Designing a minibinder against a Nocardia MerR family regulator

How can one small protein satisfy a surface where charged, polar and greasy side chains sit side by side? The target, a MerR family transcriptional regulator from Nocardia, poses that problem: its site mixes arginines and acidic residues with threonines, tyrosines and leucines. A binder must cover nonpolar surface while replacing the water it strips from polar groups.

The target sequence, possibly one domain of the protein: MRIGELAERAGTSTRTIRYYEQHGLVRPGRSANGYRVFDEQELEIVRKIRALLELGFDLVDARPFVTCLRSGHRSGDECPESVESLQAKLAEIDEAIDKLSTARQQLSARIRAVADTPPKCEFSL

The starting minibinder, 87 residues long: SPELQREFDRLQDELFAILLKGSQDAAEAKRRGDEALRRRYKAEFIRRFFSKAGEARAVMRALGSPKAADDVADAWRMGRSVIREFN

A model of the two together, with the target as the first chain:
């Protein structure tokens, strides 16, 4: 398939696919006419990169998963470096949840303190 | 509007040029082990990328296209990725 069809099937832009190619993550072949052509494996790779980015991975983090897929593994998650990256991302997400939970508790306490404040007198001596 | 679409396309081209330069600069600073260069390149990237991304988002809103909105979201995701490459 050409880059336009790849972008459509992957739900992204041709600019994004060229960016992945510039990082060496996506590898086109060439048609007899010299156009970039992509097979189903490249579509699978683009979809994997998108899924990882949606989980908050950066593009550099995607390299172990892409390498794992190109080694013949089905999902790209099976390789040790991929597992380590998944575990690290999970720990990062857990830390963010803890921080948000703390912020929520602090906000709740401030709202309760306002609700419990006695009506102020206009002139307190 | 064909004019708004052409402006959006120019802004997206500029964004992806900034993204590529930022990623290359992150790799260069890492290769040299130069912490001052890394901080300078990171600050330069953040300034250029988010200024241009804001312009693209404004034109995307004027276009009202779901495709333009998806393209903006993709570019912002790439911007976060480049920032992490500097870390």
């Amino acid at each position: 398939m050409r880059i336009g069809e790849l972008a459509e099937r992957a739900g992204t832009s041709t600019r994004t696919i060229r960016y992945y190619e510039q990082h060496g993550l996506v590898r086109p072949g060439r048609s007899a006419n010299g156009y970039r052509v992509f097979d189903e494996q490249e579509l699978e790779i683009v979809r994997k990169i998108r899924a990882l980015l949606e989980l908050g991975f950066d593009l550099v983090d995607a390299r172990p998963f892409v390498t794992c897929l190109r080694s013949g593994h089905r999902s790209g998650d099976e390789c040790p470096e991929s597992v380590e990256s998944l575990q690290a991302k999970l720990a990062e997400i857990d830390e963010a949840i803890d921080k948000l939970s703390t912020a929520r508790q602090q906000l709740s306490a401030r709202i309760r303190a306002v609700a419990d404040t006695p009506p102020k007198c206009e002139f307190s001596l | 509007s064909p004019e708004l679409q052409r402006e959006f396309d120019r802004l997206q081209d500029e964004l992806f040029a900034i993204l590529l330069k930022g990623s290359q600069d992150a790799a260069e600073a890492k290769r040299r082990g130069d912490e001052a260069l890394r901080r300078r390149y990171k600050a330069e990237f953040i300034r250029r990328f988010f200024s241009k991304a804001g312009e693209a988002r404004a034109v995307m809103r004027a276009l009202g296209s779901p495709k333009a909105a998806d393209d903006v979201a993709d570019a912002w995701r790439m911007g976060r990725s480049v920032i992490r490459e500097f870390n």

All structures and binding outcomes here are computed predictions, not measurements. The binder meets the target with helices 1 and 3. Each mutant is made from, and compared with, the best design so far, called the template.

1. Problem: Would D to E at binder position 9 help or hurt the predicted interaction? Solution: Neither, really. On helix 1, D9 makes a salt bridge and a backbone hydrogen bond with target R15. Glutamate keeps the charge and both interactions, so its extra methylene seems to be tolerated. The template keeps D9.

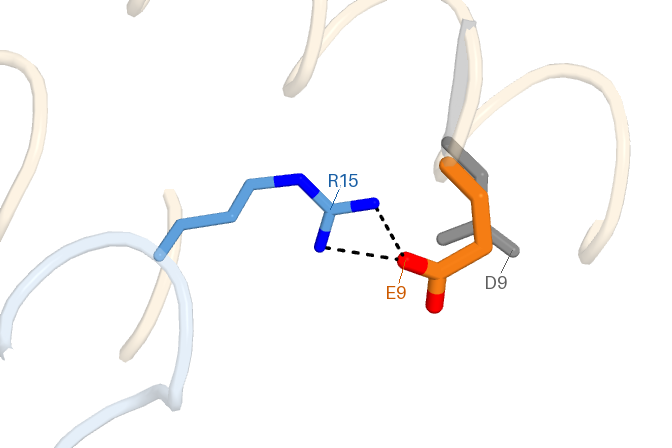
D to E at position 9, with the old side chain gray, the new one orange and target R15 blue. Only one of the repeated predictions is pictured each time, with dashes for its possible hydrogen bonds; only those that persist from model to model count as bonds in the text.

2. Problem: How does a mutant with D in place of F at position 16 fare against the target? Solution: It is predicted to fare far worse. F16, on helix 1, rests against target R15, T16 and Y19, whereas the mutant has no reliable bound arrangement. Aspartate probably removes a broad packing surface and puts a charge where shedding water is costly.

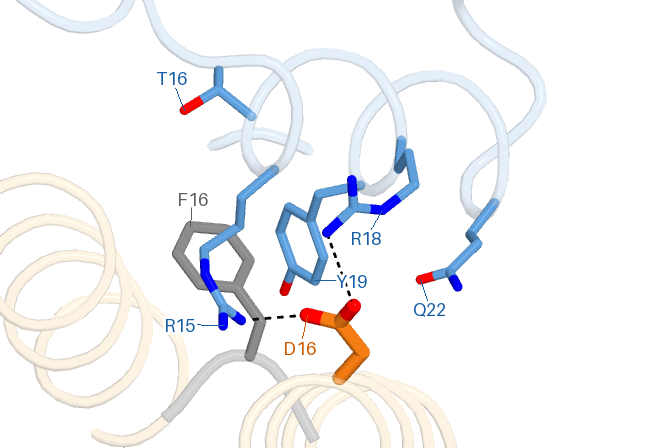
F to D at position 16, with target R15, T16, R18, Y19 and Q22.

3. Problem: Do Q to I at position 12 and L to K at position 20 together enhance predicted binding? Solution: No, they are expected to reduce it greatly. These helix 1 residues normally lie against target R15 and Q22, respectively, and the mutant cannot be placed with confidence. Isoleucine removes a polar amide and lysine adds a charge, but their effects cannot be separated.

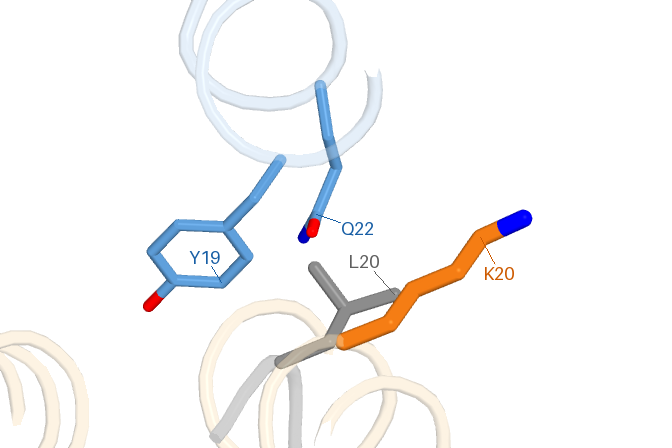
L to K at position 20, with target Y19 and Q22.

4. Problem: Could D to E at both positions 9 and 13 boost predicted affinity? Solution: No, modelled binding falls. Both aspartates form salt bridges with target R15, while the mutant's placement is uncertain. Since E9 alone makes little difference, suspicion falls on position 13 or on the combination. The charges are unchanged, which suggests that reach matters too.

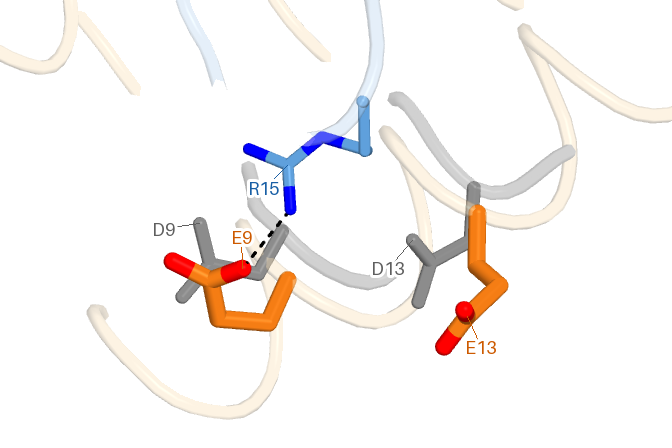
D to E at positions 9 and 13, with target R15.

5. Problem: What is the impact of F to D at position 16 together with K to R at position 67? Solution: Computed binding strength decreases sharply, and no dependable complex emerges. K67, on helix 3, only grazes target T12 and S13. Losing the F16 ring from target R15, T16 and Y19 already causes a large drop alone, so we learn little about R67.

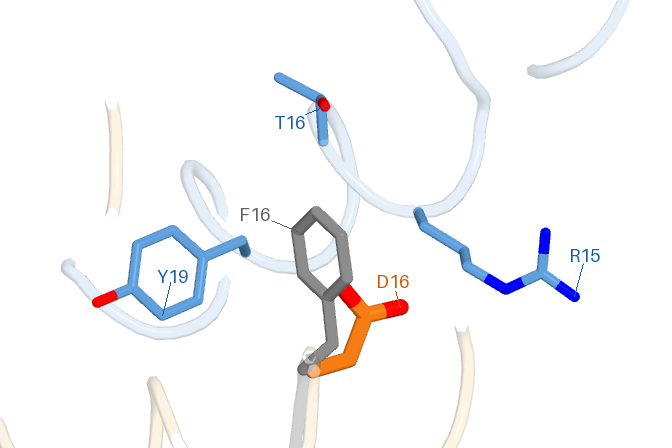
F to D at position 16, laid onto the template's pose, with target R15, T16 and Y19.

6. Problem: Does L to V at position 19 weaken the predicted interaction? Solution: Yes, it is expected to weaken it severely. Binder L19, on helix 1, leans on target Y19, but with valine the binding mode is unresolved. Though still hydrophobic, valine is shorter and branches near the backbone, so it may miss the ring or suit the helix less well.

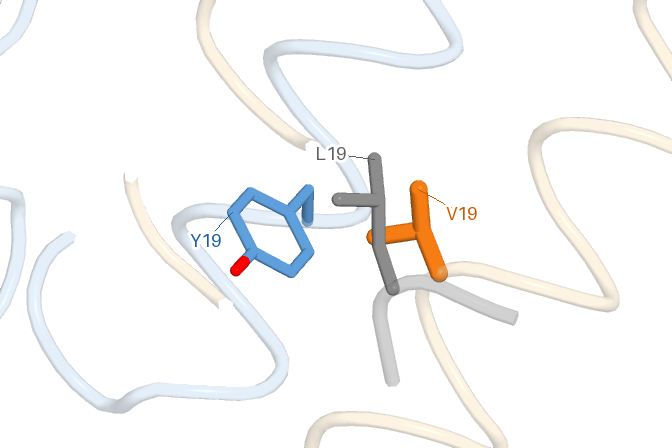
L to V at position 19, with target Y19.

7. Problem: Would D to R at position 70, with R to L at position 77, help or hurt? Solution: Help, by prediction. On helix 3, D70 has no lasting target contact, whereas R70 reaches target G11. L77 keeps the packing that R77 makes with target L53, without holding a positive charge near target R50. Added contact and relieved repulsion are both plausible causes, and neither is isolated. This mutant becomes the template.

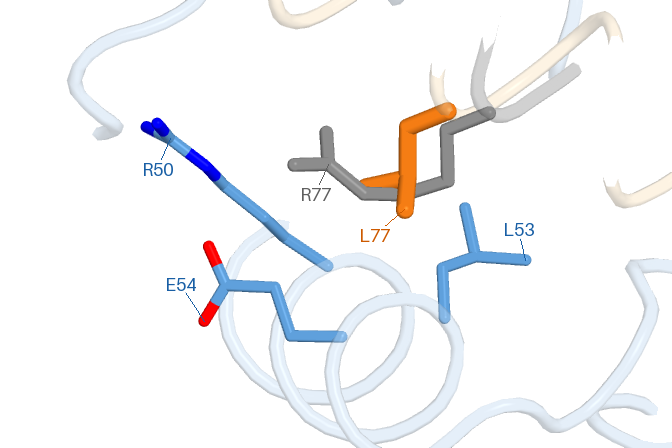
R to L at position 77, with target R50, L53 and E54.

8. Problem: How does the mutant with R to W at position 84 and E to K at position 85 compare with the template? Solution: It is predicted to fare far worse, with no trustworthy placement. On helix 3, R84 hydrogen bonds to the target G56 backbone, touches target D58 and pairs with target E92, although target K89 is close. E85 lies against target D58 and V60. Either the bulky ring or the reversed charge could upset this arrangement.

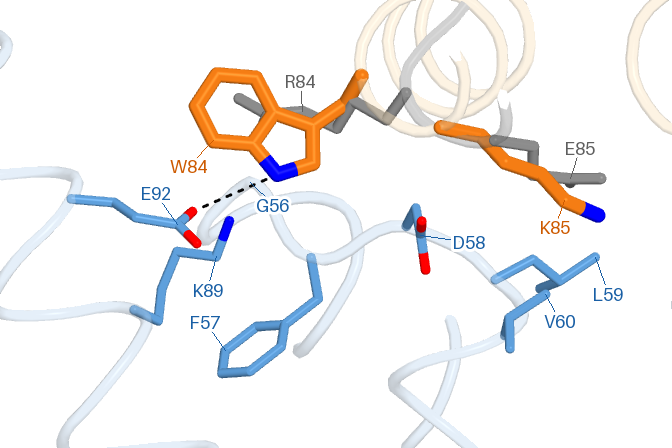
R to W at position 84 and E to K at position 85, with target G56 through V60, K89 and E92.

9. Problem: Do S to W at position 23 and R to T at position 70 enhance predicted binding? Solution: No, computed binding is much reduced. S23, on helix 1, hydrogen bonds to target H23, and R70 touches target G11; the mutant's contacts cannot be read reliably. Tryptophan may crowd the site, or threonine may fall short, but neither can be blamed alone.

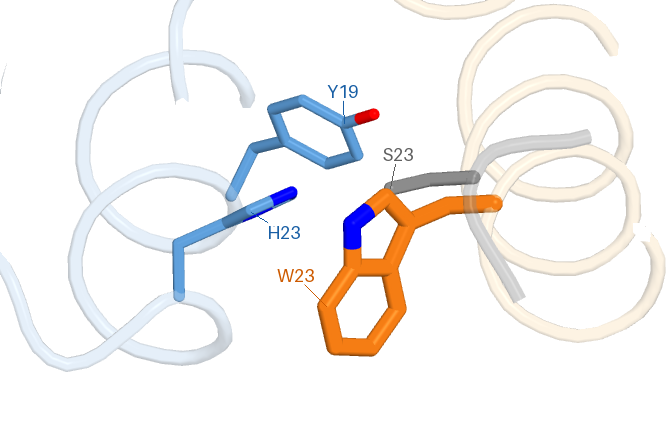
S to W at position 23, with target Y19 and H23.

10. Problem: Could L to F at position 20 boost predicted affinity? Solution: No, it is expected to reduce binding. Binder L20 sits against target Y19 and Q22. Phenylalanine keeps both and also reaches target H23, so the contacts do not explain the loss. Touching more of the target need not mean fitting it better.

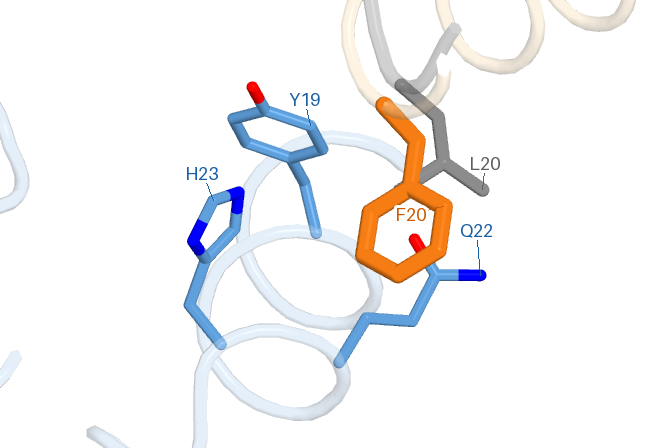
L to F at position 20, with target Y19, Q22 and H23.

11. Problem: What is the impact of D to L at position 74? Solution: Predicted binding strength decreases steeply. D74, on helix 3, hydrogen bonds to target T12 and forms a salt bridge with target R50. Leucine trades these for packing against target T16. Elsewhere, binder R70 comes near the like charge of R50 and binder M78 leaves target L53. Binder D13 gains packing on target R15 and binder R84 pairs with target D58, apparently too little to compensate.

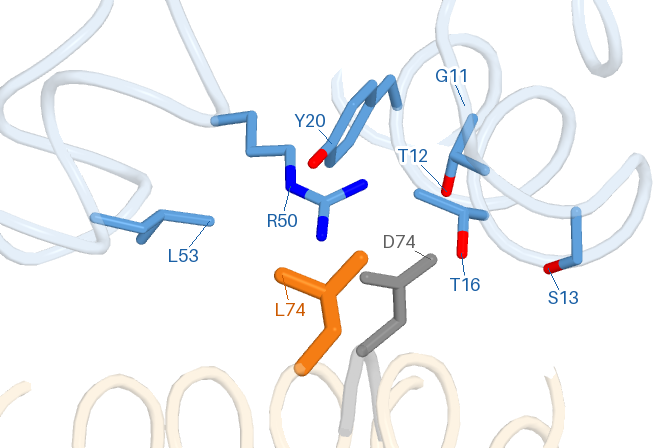
D to L at position 74, with target residues including T12, T16, R50 and L53.

12. Problem: Does D to E at position 74 weaken the predicted interaction? Solution: No, the modelled interaction is essentially unaffected. Glutamate retains the links to target T12 and R50 and adds a hydrogen bond to target T16, while binder R84 gains a salt bridge with target D58. Set beside leucine, this suggests that the carboxylate matters more than side chain length. The template keeps D74.

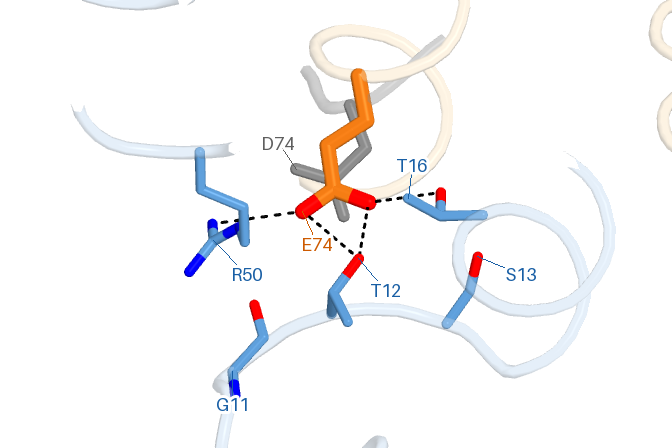
D to E at position 74, with target G11, T12, S13, T16 and R50.

13. Problem: Would F to S at position 16, with R to K at position 84, help or hurt? Solution: Hurt badly, according to the prediction, which finds no convincing complex. Serine cannot cover target R15, T16 and Y19 as the ring does. Lysine keeps the charge but lacks arginine's spread of hydrogen bond donors near target G56 and E92. The earlier loss with aspartate makes position 16 a suspect, without clearing position 84.

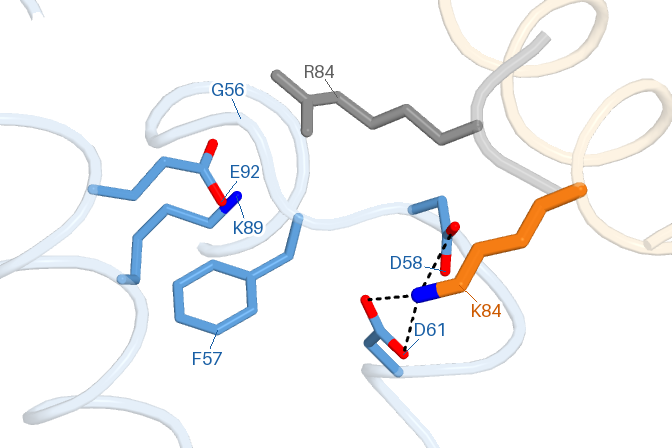
R to K at position 84, with target residues including G56, D58, K89 and E92.

14. Problem: How does S to D at position 81 fare against the template? Solution: It is predicted to fare far worse, leaving the bound geometry in doubt. S81, on helix 3, nestles against target D58 and hydrogen bonds to the target L59 backbone. Aspartate is larger and would bring one acid next to another, so crowding and repulsion are likely causes.

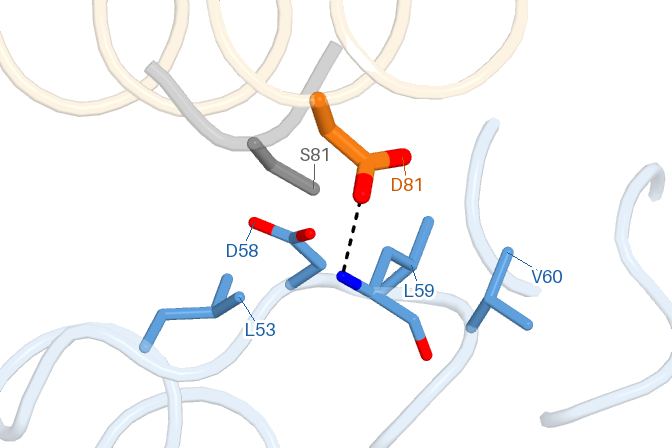
S to D at position 81, with target L53, D58, L59 and V60.

15. Problem: Does F to K at position 16 enhance predicted binding? Solution: No, it is expected to reduce binding greatly, and the binder finds no clear seat. A flexible, charged chain probably cannot reproduce the ring's packing against target R15, T16 and Y19. Since both acid and base do poorly here, loss of the ring is the simplest shared explanation.

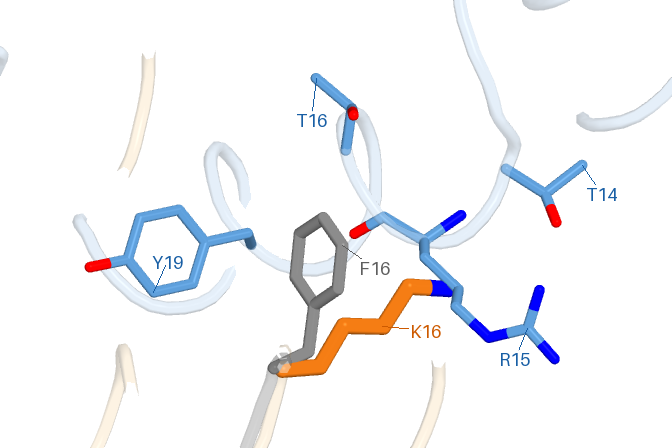
F to K at position 16, laid onto the template's pose, with target T14, R15, T16 and Y19.

16. Problem: Could Q to L at position 12 boost predicted affinity? Solution: No, computed binding declines. Both side chains lie against target R15, so the contacts leave the result unexplained. A polar amide may simply be a better neighbour for that charged group.

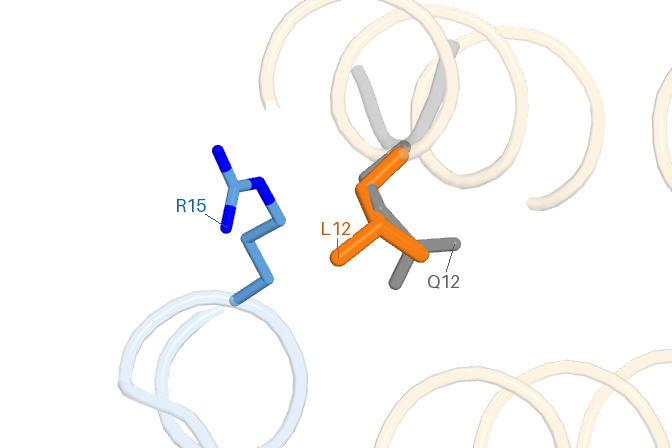
Q to L at position 12, with target R15.

17. Problem: What is the impact of R to E at position 80? Solution: Predicted binding strength increases. Neither residue makes a persistent target contact from this helix 3 position, so direct contacts offer no explanation. Reversing the charge might improve longer-range electrostatics or steady the helix, where binder R84 lies a turn away. E80 joins R70 and L77 in the template.

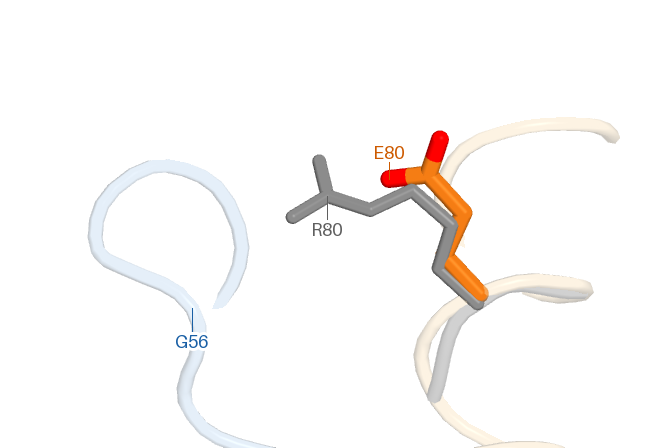
R to E at position 80, with target G56.

18. Problem: Does M to L at position 78 weaken the predicted interaction? Solution: No, the modelled interaction tightens. M78, on helix 3, touches target Y19, Y20 and L53, while leucine touches only Y19, so the contacts do not account for the gain. Leucine is less flexible and may cost less to hold in place. The substitution is carried forward.

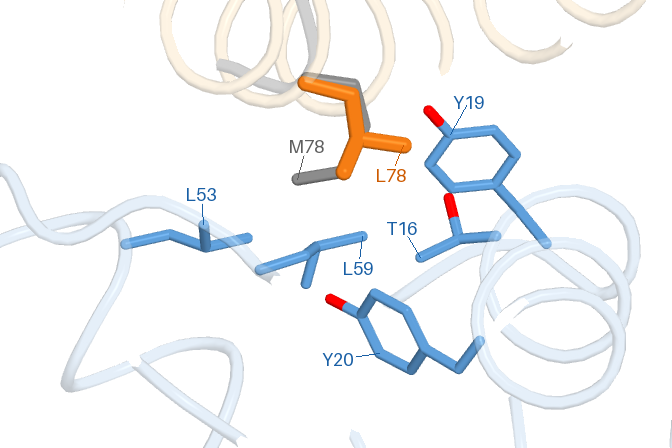
M to L at position 78, with target T16, Y19, Y20, L53 and L59.

The best design combines D to R at position 70, R to L at position 77, M to L at position 78 and R to E at position 80. It ranks far above the start, and its interface is predicted with confidence.

Its sequence: SPELQREFDRLQDELFAILLKGSQDAAEAKRRGDEALRRRYKAEFIRRFFSKAGEARAVMRALGSPKAARDVADAWLLGESVIREFN

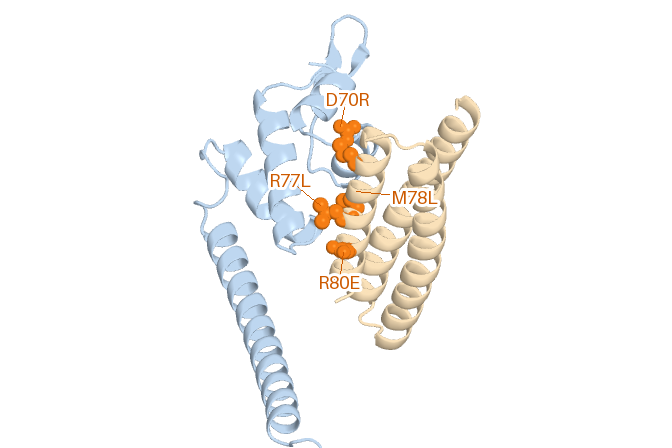
The whole final complex, with the target pale blue, the binder pale orange and side chains that differ from the start as orange spheres.

What, then, does this target want? On binder helix 1, the predictions favor phenylalanine at 16 and leucines at 19 and 20 around target Y19. Beside target R15 they favor either acid at 9, glutamine at 12 and probably aspartate at 13. Serine at 23 supplies a hydrogen bond to target H23, though it is never changed alone.

On binder helix 3, they favor either acid at 74 near target T12 and R50, leucine at 78, glutamate over arginine at 80, and a small serine at 81 against the target's loop. Arginines at 70 and 84, leucine at 77 and glutamate at 85 complete the interface, with support only from paired substitutions.

The predictions argue against a charge at binder position 16, valine at 19, phenylalanine at 20, leucine at 12 or 74, and aspartate at 81. Overall, they favor well-sized nonpolar side chains against target Y19 and L53, flanked by acids for the target's arginines and hydrogen bond partners for its loops.